# Varying an antibody against a VapC family toxin

The target is a VapC family toxin from a type II toxin-antitoxin system in Sphaerotilaceae. Its binding site spans helical residues within T91–A99, E110–T115 and R127–A133, neighboring loops, and the strand residue V3.

Target sequence: MNVLTLDASAAAAWLLPDEASDAADLLYQQVLGQQTRLQAPGLWSWEVGNLLRMAARRGRLSDADCTQAIAQLGRAQVQLEGPPDEARMQTTLTLARQAVLTYYDASYLEQALRTGTGLATKDSALRQAALRAGVPCIPL

Starting antibody Fv: VH: EVQLVESGGGLIQPGGSLRLSCAASGLTDPYYIDSWVRQAPGKGLEWVSVIIGEDRTYYADSVKGRFTISRDNSKNTLYLQMNSLRAEDTAVYYCARRSLVDDSWGQGTLVTVSS VL: DIQMTQSPSSLSASVGDRVTITCQASQDIDTALNWYQQKPGKAPKLLIYDATSLETGVPSRFSGSGSGTDFTFTISSLQPEDIATYYCQQFFTFPYTFGQGTRLEIK

Predicted complex (target, then binder):
């Protein structure tokens, strides 16, 4: 069983037609086929919800599309972590400073590092930091 | 700054086994990766193995199935168990620790595999 | 595996010369490339990470450029202490791989 940490940008490749790719579709198929399991910090659900809301406001998705997108996310069964304790927050702040990332982006890197997973992201700054730290990044 | 010291190199016959150690000291960032890199005499650098987090490991094809990387965090020590050694494994073996802000290398330990 | 092809394999230059070493990856590695310096009898030392970023404490005469498959390492004004072998190394995917090395000598 392969386990990957997922950020919101990677999910966007499934949910937004203009961000689709063969690599993202393959990942989704691997998840549905139980070859790969996904995890994320709890903040991921908020980031994806905002992504859908902004896409709707900008005319990229209808309200019905957003409802279907939430169902599509549900099928991926992303395992969410609970909120961080003080020690994890300090570690995440340190990673954010060192990698020049937002705290939110650093939280994905922190989880991947701590749990020893690869990372699925389309964010170039996060990908570069992950690769420097020895976190494999899948193509999307 | 992290300091790394390798030990355990020596002369061994083909088919033998050897365990390398790499003792780490000094201040380390909370997350890092540990690697073994080797250099045959007069040749270039060859990546051998890496350990990430608690137990995620990767190996070069040339050593897969014969070498095992491990780490004992209570002793801050990295290991390379080398089995079924071959003449082409003769090299100086370096350990390296990498974090987002630091890249530290040991001075190497020589492994010679010959009859 | 990603093959890293480095050239030239060796070169000689005079103090003050501009030196250029190239590295080509067998597939797109974005900017996931390091440049290492190895002086005789010593362990490698990281000079450039992420293709273009200078490691702390490394003199500004060293630089890197490129992305994708084609990368360049430059010493703007060669100094006597720069005698070494230089390696590129990709960290885009495992197994990590090094170029063959470029041996640099001073005339």
């Amino acid at each position: 069983m392969n386990v990957l940490t997922l950020d919101a940008s990677a999910a966007a490749a499934w949910l937004l037609p203009d961000e689709a790719s063969d690599a993202a579709d393959l990942l989704y198929q691997q998840v549905l086929g139980q070859q790969t399991r996904l995890q994320a910090p709890g903040l991921w659900s908020w980031e994806v919800g905002n992504l859908l809301r902004m896409a709707a406001r900008r005319g990229r998705l209808s309200d019905a599309d957003c409802t279907q997108a939430i169902a599509q996310l549900g099928r991926a069964q992303v395992q969410l972590e609970g909120p961080p304790d003080e020690a994890r927050m300090q570690t995440t702040l340190t990673l954010a400073r060192q990698a020049v990332l937002t705290y939110y982006d650093a939280s994905y890197l922190e989880q991947a590092l701590r749990t020893g997973t690869g990372l699925a992201t389309k964010d170039s700054a996060l990908r570069q930091a992950a690769l420097r730290a020895g976190v494999p990044c899948i193509p999307l | 700054e992290v300091q790394l010291v390798e030990s355990g190199g020596g002369l061994i016959q083909p088919g033998g086994s050897l365990r390398l150690s790499c003792a780490a000291s000094g201040l380390t960032d909370p997350y890092y990766i540990d690697s073994w890199v080797r250099q045959a005499p007069g040749k270039g650098l060859e990546w051998v193995s890496v350990i990430i987090g608690e137990d995620r490991t990767y190996y070069a094809d040339s050593v897969k199935g014969r070498f095992t990387i491990s780490r004992d965090n209570s002793k801050n020590t990295l290991y390379l168990q080398m089995n079924s050694l071959r003449a082409e494994d003769t090299a100086v073996y370096y350990c390296a620790r990498r974090s987002l802000v630091d890249d530290s290398w040991g001075q190497g330990t020589l492994v010679t595999v010959s009859s | 595996d990603i093959q890293m092809t480095q050239s030239p394999s060796s070169l000689s230059a005079s103090v003050g010369d501009r030196v250029t070493i190239t590295c080509q990856a067998s597939q797109d590695i974005d900017t996931a490339l390091n440049w290492y310096q190895q002086k005789p009898g010593k362990a490698p030392k990281l000079l450039i990470y992420d293709a273009t970023s200078l490691e702390t404490g490394v003199p500004s005469r060293f630089s890197g450029s490129g992305s994708g498959t084609d990368f360049t390492f430059t010493i703007s004004s060669l100094q006597p202490e720069d005698i070494a072998t230089y390696y590129c190394q990709q960290f885009f995917t495992f197994p990590y791989t090094f170029g063959q090395g470029t041996r640099l000598e001073i005339k």

Numbering is sequential along each chain. Antibody residues are labelled VH or VL, and unlabelled residues are the target's. All structures and binding effects are computed, and none has been tested experimentally.

## VL T31L and D50W

Problem: Can hydrophobic side chains replace polar contacts?

Solution: With VL T31L and D50W, predicted affinity falls. Originally, VL T31 hydrogen-bonds to Q128 and VL D50 forms a salt bridge with R132. The variant has no reliable pose, perhaps because neither replacement can recreate those bonds.

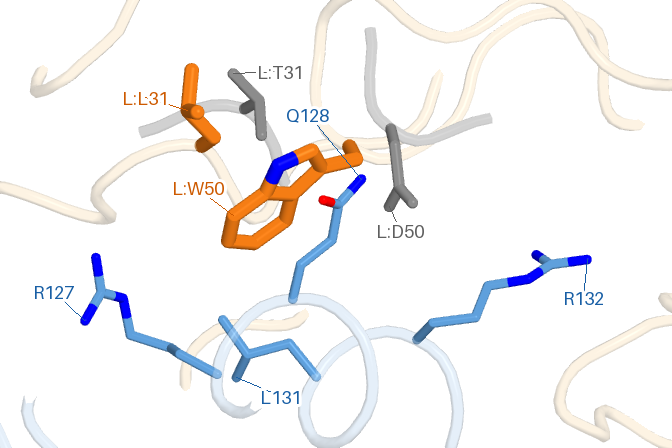
VL T31L and D50W beside R127, Q128, L131 and R132, with old side chains gray, new ones orange and target residues blue. Throughout, dashed lines are the polar contacts of just the one model drawn; the description keeps to bonds found in a majority of the models.

## VH V101L

Problem: What does a longer side chain do beside Q98?

Solution: VH V101L is predicted to be deleterious. The valine rests against Q98, but the leucine variant cannot be placed confidently, leaving the cause unclear.

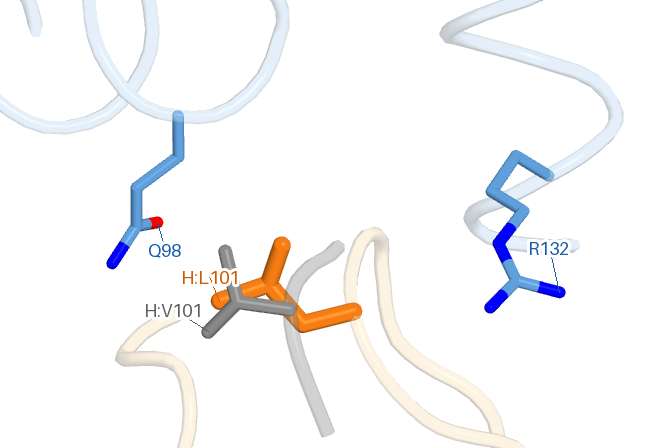
VH V101L near Q98 and R132.

## VL A32S and D50Q

Problem: Can neutral polar residues serve near L131 and R132?

Solution: VL A32S with D50Q gives a poorer predicted binder. VL A32 only grazes L131, while glutamine removes the charge that pairs with R132. That loss may matter, though no dependable pose emerges to check it.

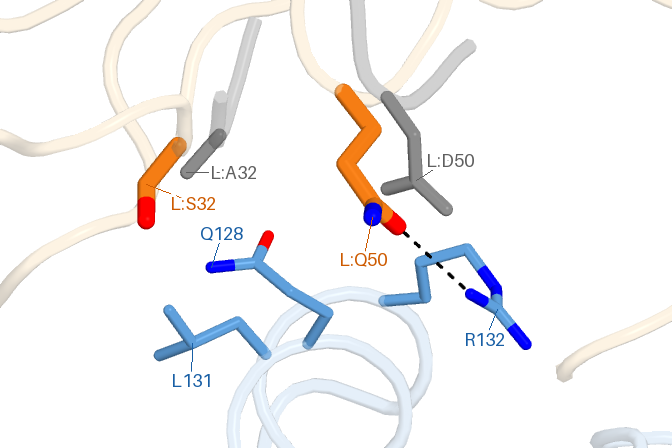
VL A32S and D50Q with Q128, L131 and R132.

## VH Y31R

Problem: Would arginine suit a position facing E110?

Solution: VH Y31R lowers predicted affinity. The tyrosine lies against T91, L95, E110, L113 and R114 and hydrogen-bonds to E110. The variant's pose is uncertain, but a flexible, charged chain probably substitutes badly for the ring.

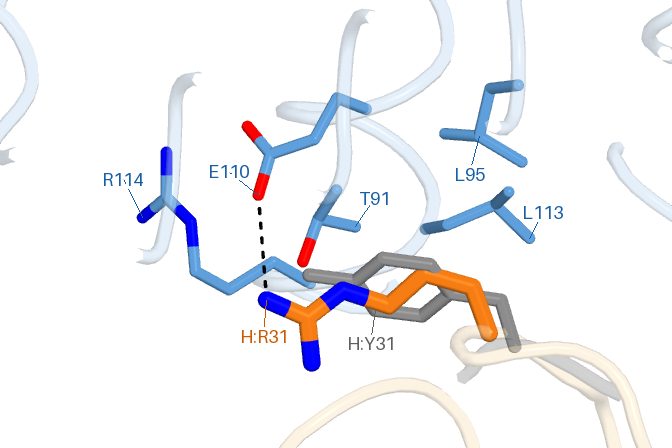
VH Y31R among T91, L95, E110, L113 and R114.

## VH S99T

Problem: Does an extra methyl group in CDR-H3 matter?

Solution: VH S99T is predicted to be beneficial and is carried forward. Neither residue steadily touches the target, so contacts do not explain the gain. Branched threonine might help shape the loop.

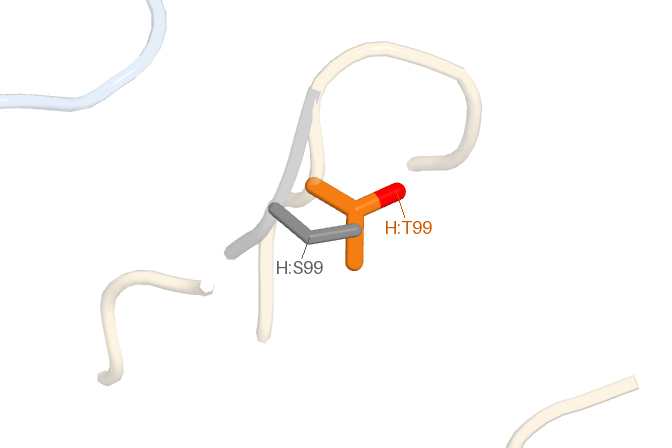
VH S99T, with no target residue close enough to show.

## VH V101L on the S99T background

Problem: How does leucine fare with VH T99 in place?

Solution: Predicted affinity falls with VH V101L. Leucine sits against Q98 just as valine does, adding bulk but no new partner.

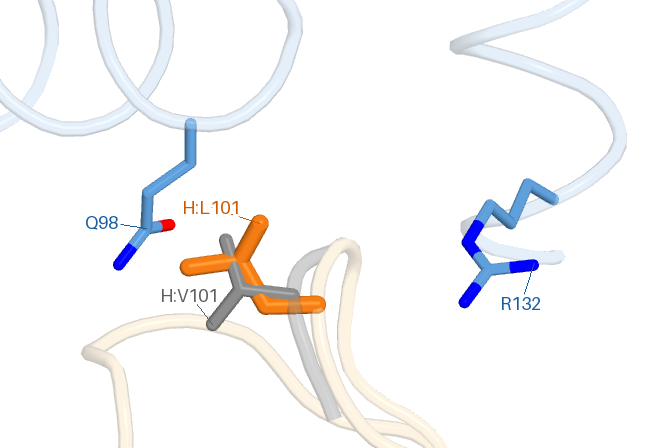
VH V101L beside Q98 and R132.

## VL F92Y

Problem: What does a hydroxyl do near L131?

Solution: VL F92Y is predicted to be neutral and is not kept. Both rings merely brush L131, and the hydroxyl gains no bond to the target.

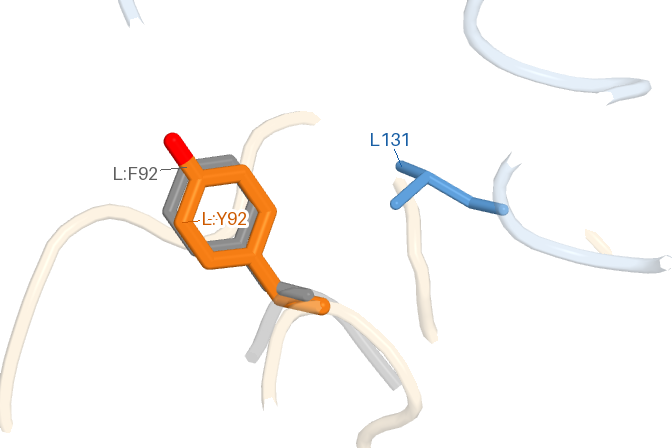
VL F92Y next to L131.

## VH D29A and I33L

Problem: What follows from trimming one CDR-H1 side chain and reshaping another?

Solution: VH D29A with I33L makes a better predicted binder, now the best design so far. Alanine gives up aspartate's hydrogen bond to Q98. Isoleucine's packing on G134 becomes leucine's light touch on R132, A133 and G134, while VL F92 settles against L131. Neither substitution can be credited separately.

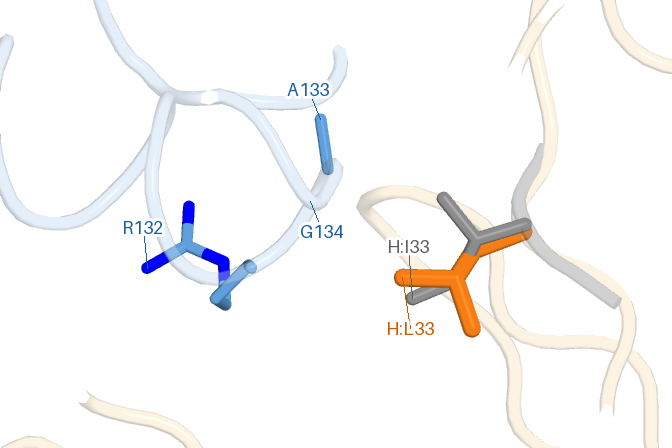
VH I33L by R132, A133 and G134.

## VH I52A and V101L

Problem: How does shrinking one side chain combine with enlarging another?

Solution: VH I52A plus V101L leaves predicted affinity about level, and the pair is dropped. The pose shifts, with VH A52 meeting G116 where isoleucine met G134. VH L101 keeps Q98 and adds a backbone hydrogen bond to R132.

VH Y31 regains its bond to E110, and VH E54 bonds backbone-to-backbone with R114. Losing the links from VL T31 to Q128 and VL D50 to R132 may offset these gains.

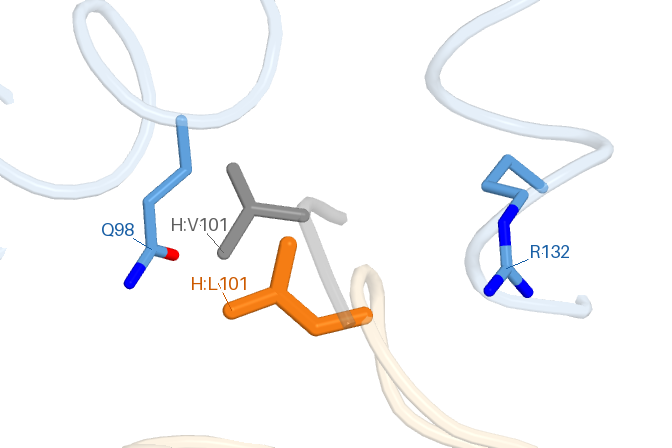
VH V101L with Q98 and R132.

## VH I52D and VL T31Q

Problem: Do aspartate near G134 and glutamine near Q128 fit?

Solution: With VH I52D and VL T31Q, predicted affinity falls sharply. VH I52 packs against G134 and VL T31 bonds to Q128, but the variant yields no trustworthy pose. Burying a charge against the glycine could be costly, although the glutamine may also contribute.

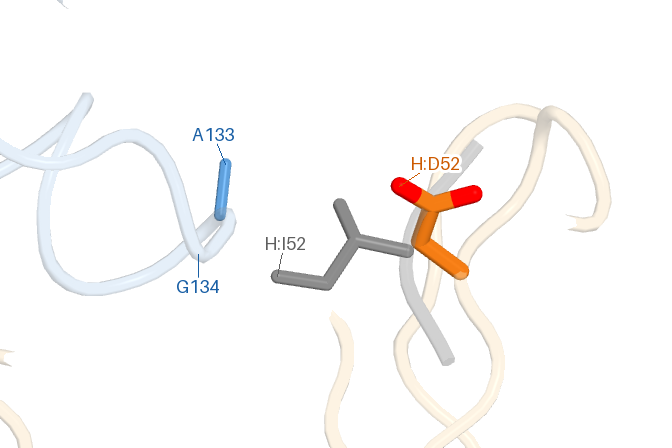
VH I52D near A133 and G134.

## VH V101L on the D29A and I33L background

Problem: How does leucine behave alongside the CDR-H1 substitutions?

Solution: VH V101L alone again gives a poorer predicted binder. Both side chains contact Q98, so the contacts offer no clear explanation.

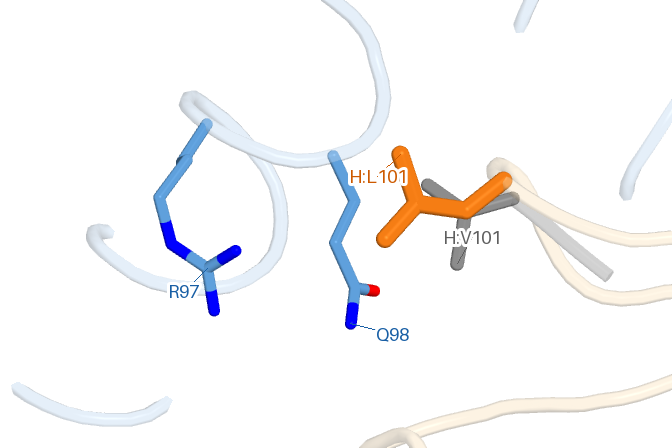
VH V101L beside R97 and Q98.

## VL A32G and Y96R

Problem: What do glycine and arginine do near L131 and G134?

Solution: VL A32G with Y96R is predicted to be deleterious. Glycine loses alanine's faint contact with L131. Arginine hydrogen-bonds to the G134 backbone, where tyrosine only skimmed L131 and G134. The pose shifts, restoring VH Y31's bond to E110, but VH I52 leaves G134 and VL T31 loses Q128, possibly outweighing the gains.

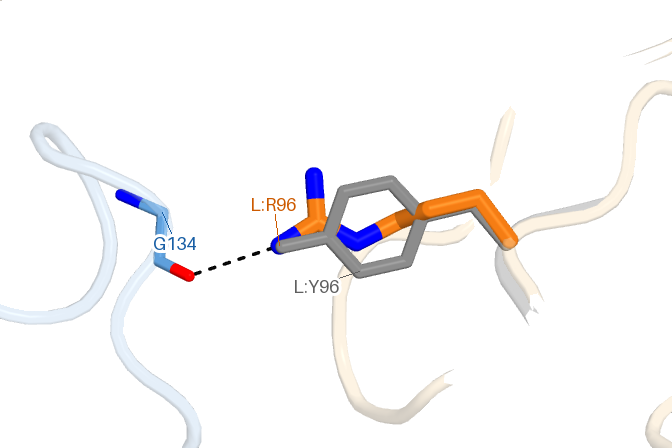
VL Y96R near G134, with the old binder overlaid on the new pose.

## VH I52N and L100M, VL Y49G and F91E

Problem: Can methionine and asparagine accompany the removal of aromatic rings?

Solution: Together, VH I52N, VH L100M, VL Y49G and VL F91E reduce predicted affinity. In a shifted pose, methionine extends leucine's packing on Q98 and A99 to A129 and A133, while asparagine trades G134 for a graze of A133. VL Y49's contact with R132 disappears, as does VL F91's packing on L131 and R132. The missing rings are plausible, unproven causes.

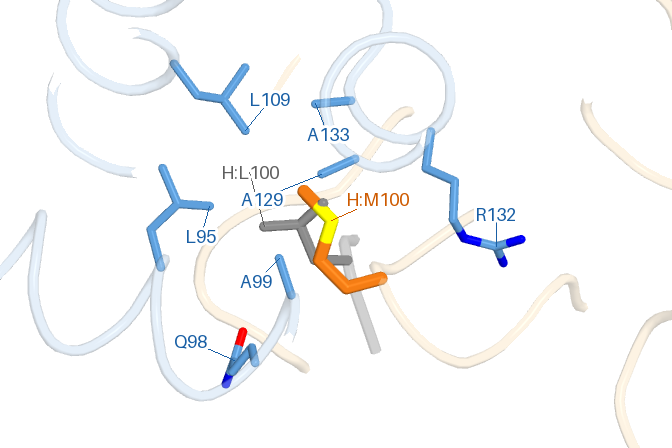
VH L100M amid L95, Q98, A99, L109, A129, R132 and A133.

## VH I52A, Y58H and V101L, VL Y96R

Problem: How do earlier substitutions combine with histidine in CDR-H2?

Solution: With VH I52A, Y58H and V101L plus VL Y96R, predicted affinity rises, and all are kept. The pose shifts. VH A52 meets G116 instead of G134, whose backbone now bonds to VL R96. VH L101 stays on Q98, and histidine loses tyrosine's faint touch on P136.

The gains at E110 and R114 and losses at Q128 and R132 echo the neutral VH I52A and V101L pair. This suggests that VH H58, VL R96 or both tip the balance.

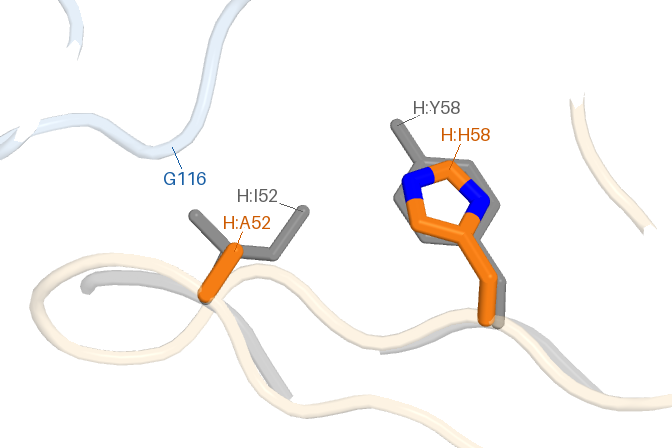
VH I52A and Y58H with G116, the old binder overlaid on the new pose.

## VH Y32H

Problem: Does the ring next to VH Y31 matter?

Solution: VH Y32H is neutral for predicted affinity and is left behind. Neither ring holds a steady target contact. Elsewhere, VH R56 reaches V3, while VH E54 loses packing on R114 and VL F91 leaves P136.

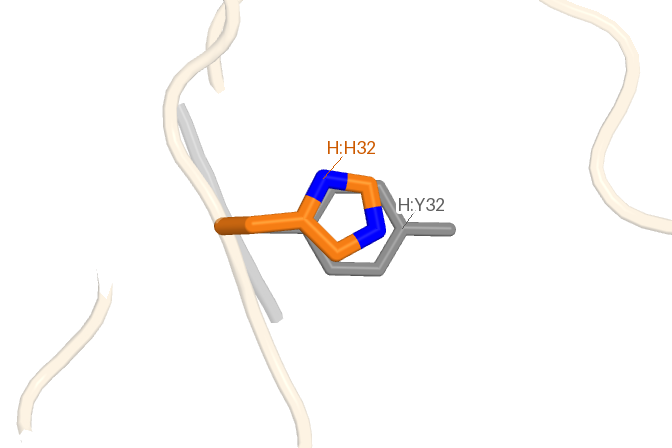
VH Y32H, with no target residue near enough to draw.

## VL P95T

Problem: What happens without the CDR-L3 proline?

Solution: VL P95T raises predicted affinity greatly and is kept. Neither residue steadily contacts the target, but neighboring VL F94 now packs against T117 and P136, and VH R98 against A133. The same VH E54 and VL F91 packing is lost as with VH Y32H. Removing proline's backbone constraint may let the loop settle differently.

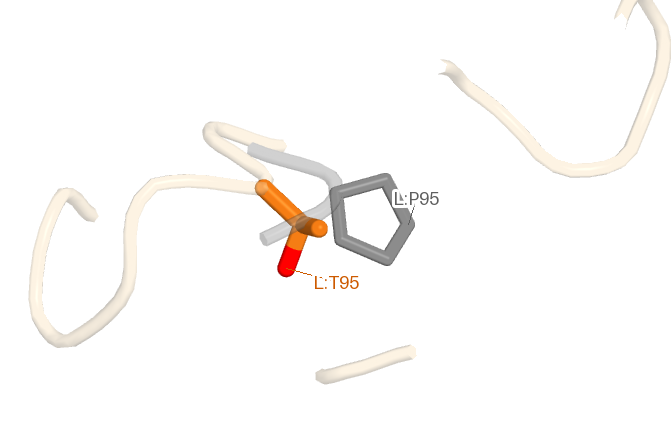
VL P95T, with no target residue within drawing range.

## The resulting design

The best design overall carries VH D29A, I33L, I52A, Y58H, S99T and V101L, plus VL P95T and Y96R. It is a far better predicted binder than the start, with a confidently modelled interface.

Final sequence: VH: EVQLVESGGGLIQPGGSLRLSCAASGLTAPYYLDSWVRQAPGKGLEWVSVIAGEDRTHYADSVKGRFTISRDNSKNTLYLQMNSLRAEDTAVYYCARRTLLDDSWGQGTLVTVSS VL: DIQMTQSPSSLSASVGDRVTITCQASQDIDTALNWYQQKPGKAPKLLIYDATSLETGVPSRFSGSGSGTDFTFTISSLQPEDIATYYCQQFFTFTRTFGQGTRLEIK

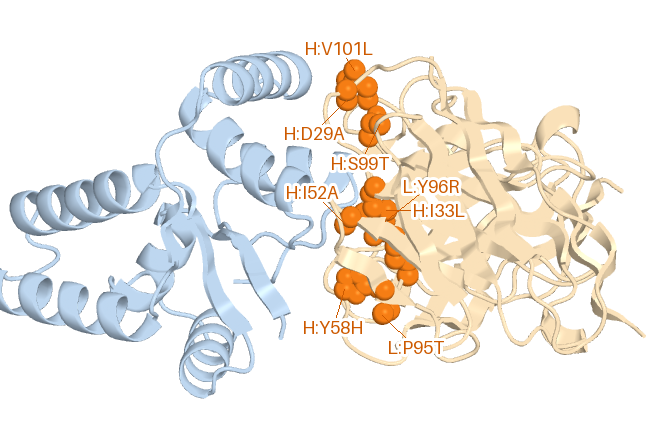
The final complex, with the target pale blue, the binder pale orange and changed side chains as orange spheres.

## What the predictions favor

The models favor tyrosine at VH 31, covering L95 and L113 and bonding to E110, and hydrophobic VH L100 against Q98, A99 and A129. Aromatic VL Y49, F91 and F94 cover R132, L131 and P136, respectively. Acidic VL D30 and D50 both end up paired with R127.

Exposed target backbone suits hydrogen-bond donors: VH R56 reaches T115, VH R98 reaches R132 and VL R96 reaches G134. Threonine is favored at VH 99 and VL 95, apparently indirectly.

The predictions discourage arginine at VH 31 and, less certainly because substitutions came together, polar residues at VH 52, losing the VL D50 charge, or stripping the rings from VL 49 and 91. VH A52, VH L101 and VL R96 are favored only as a group with VH H58, and VH V101L alone consistently lowers predicted affinity.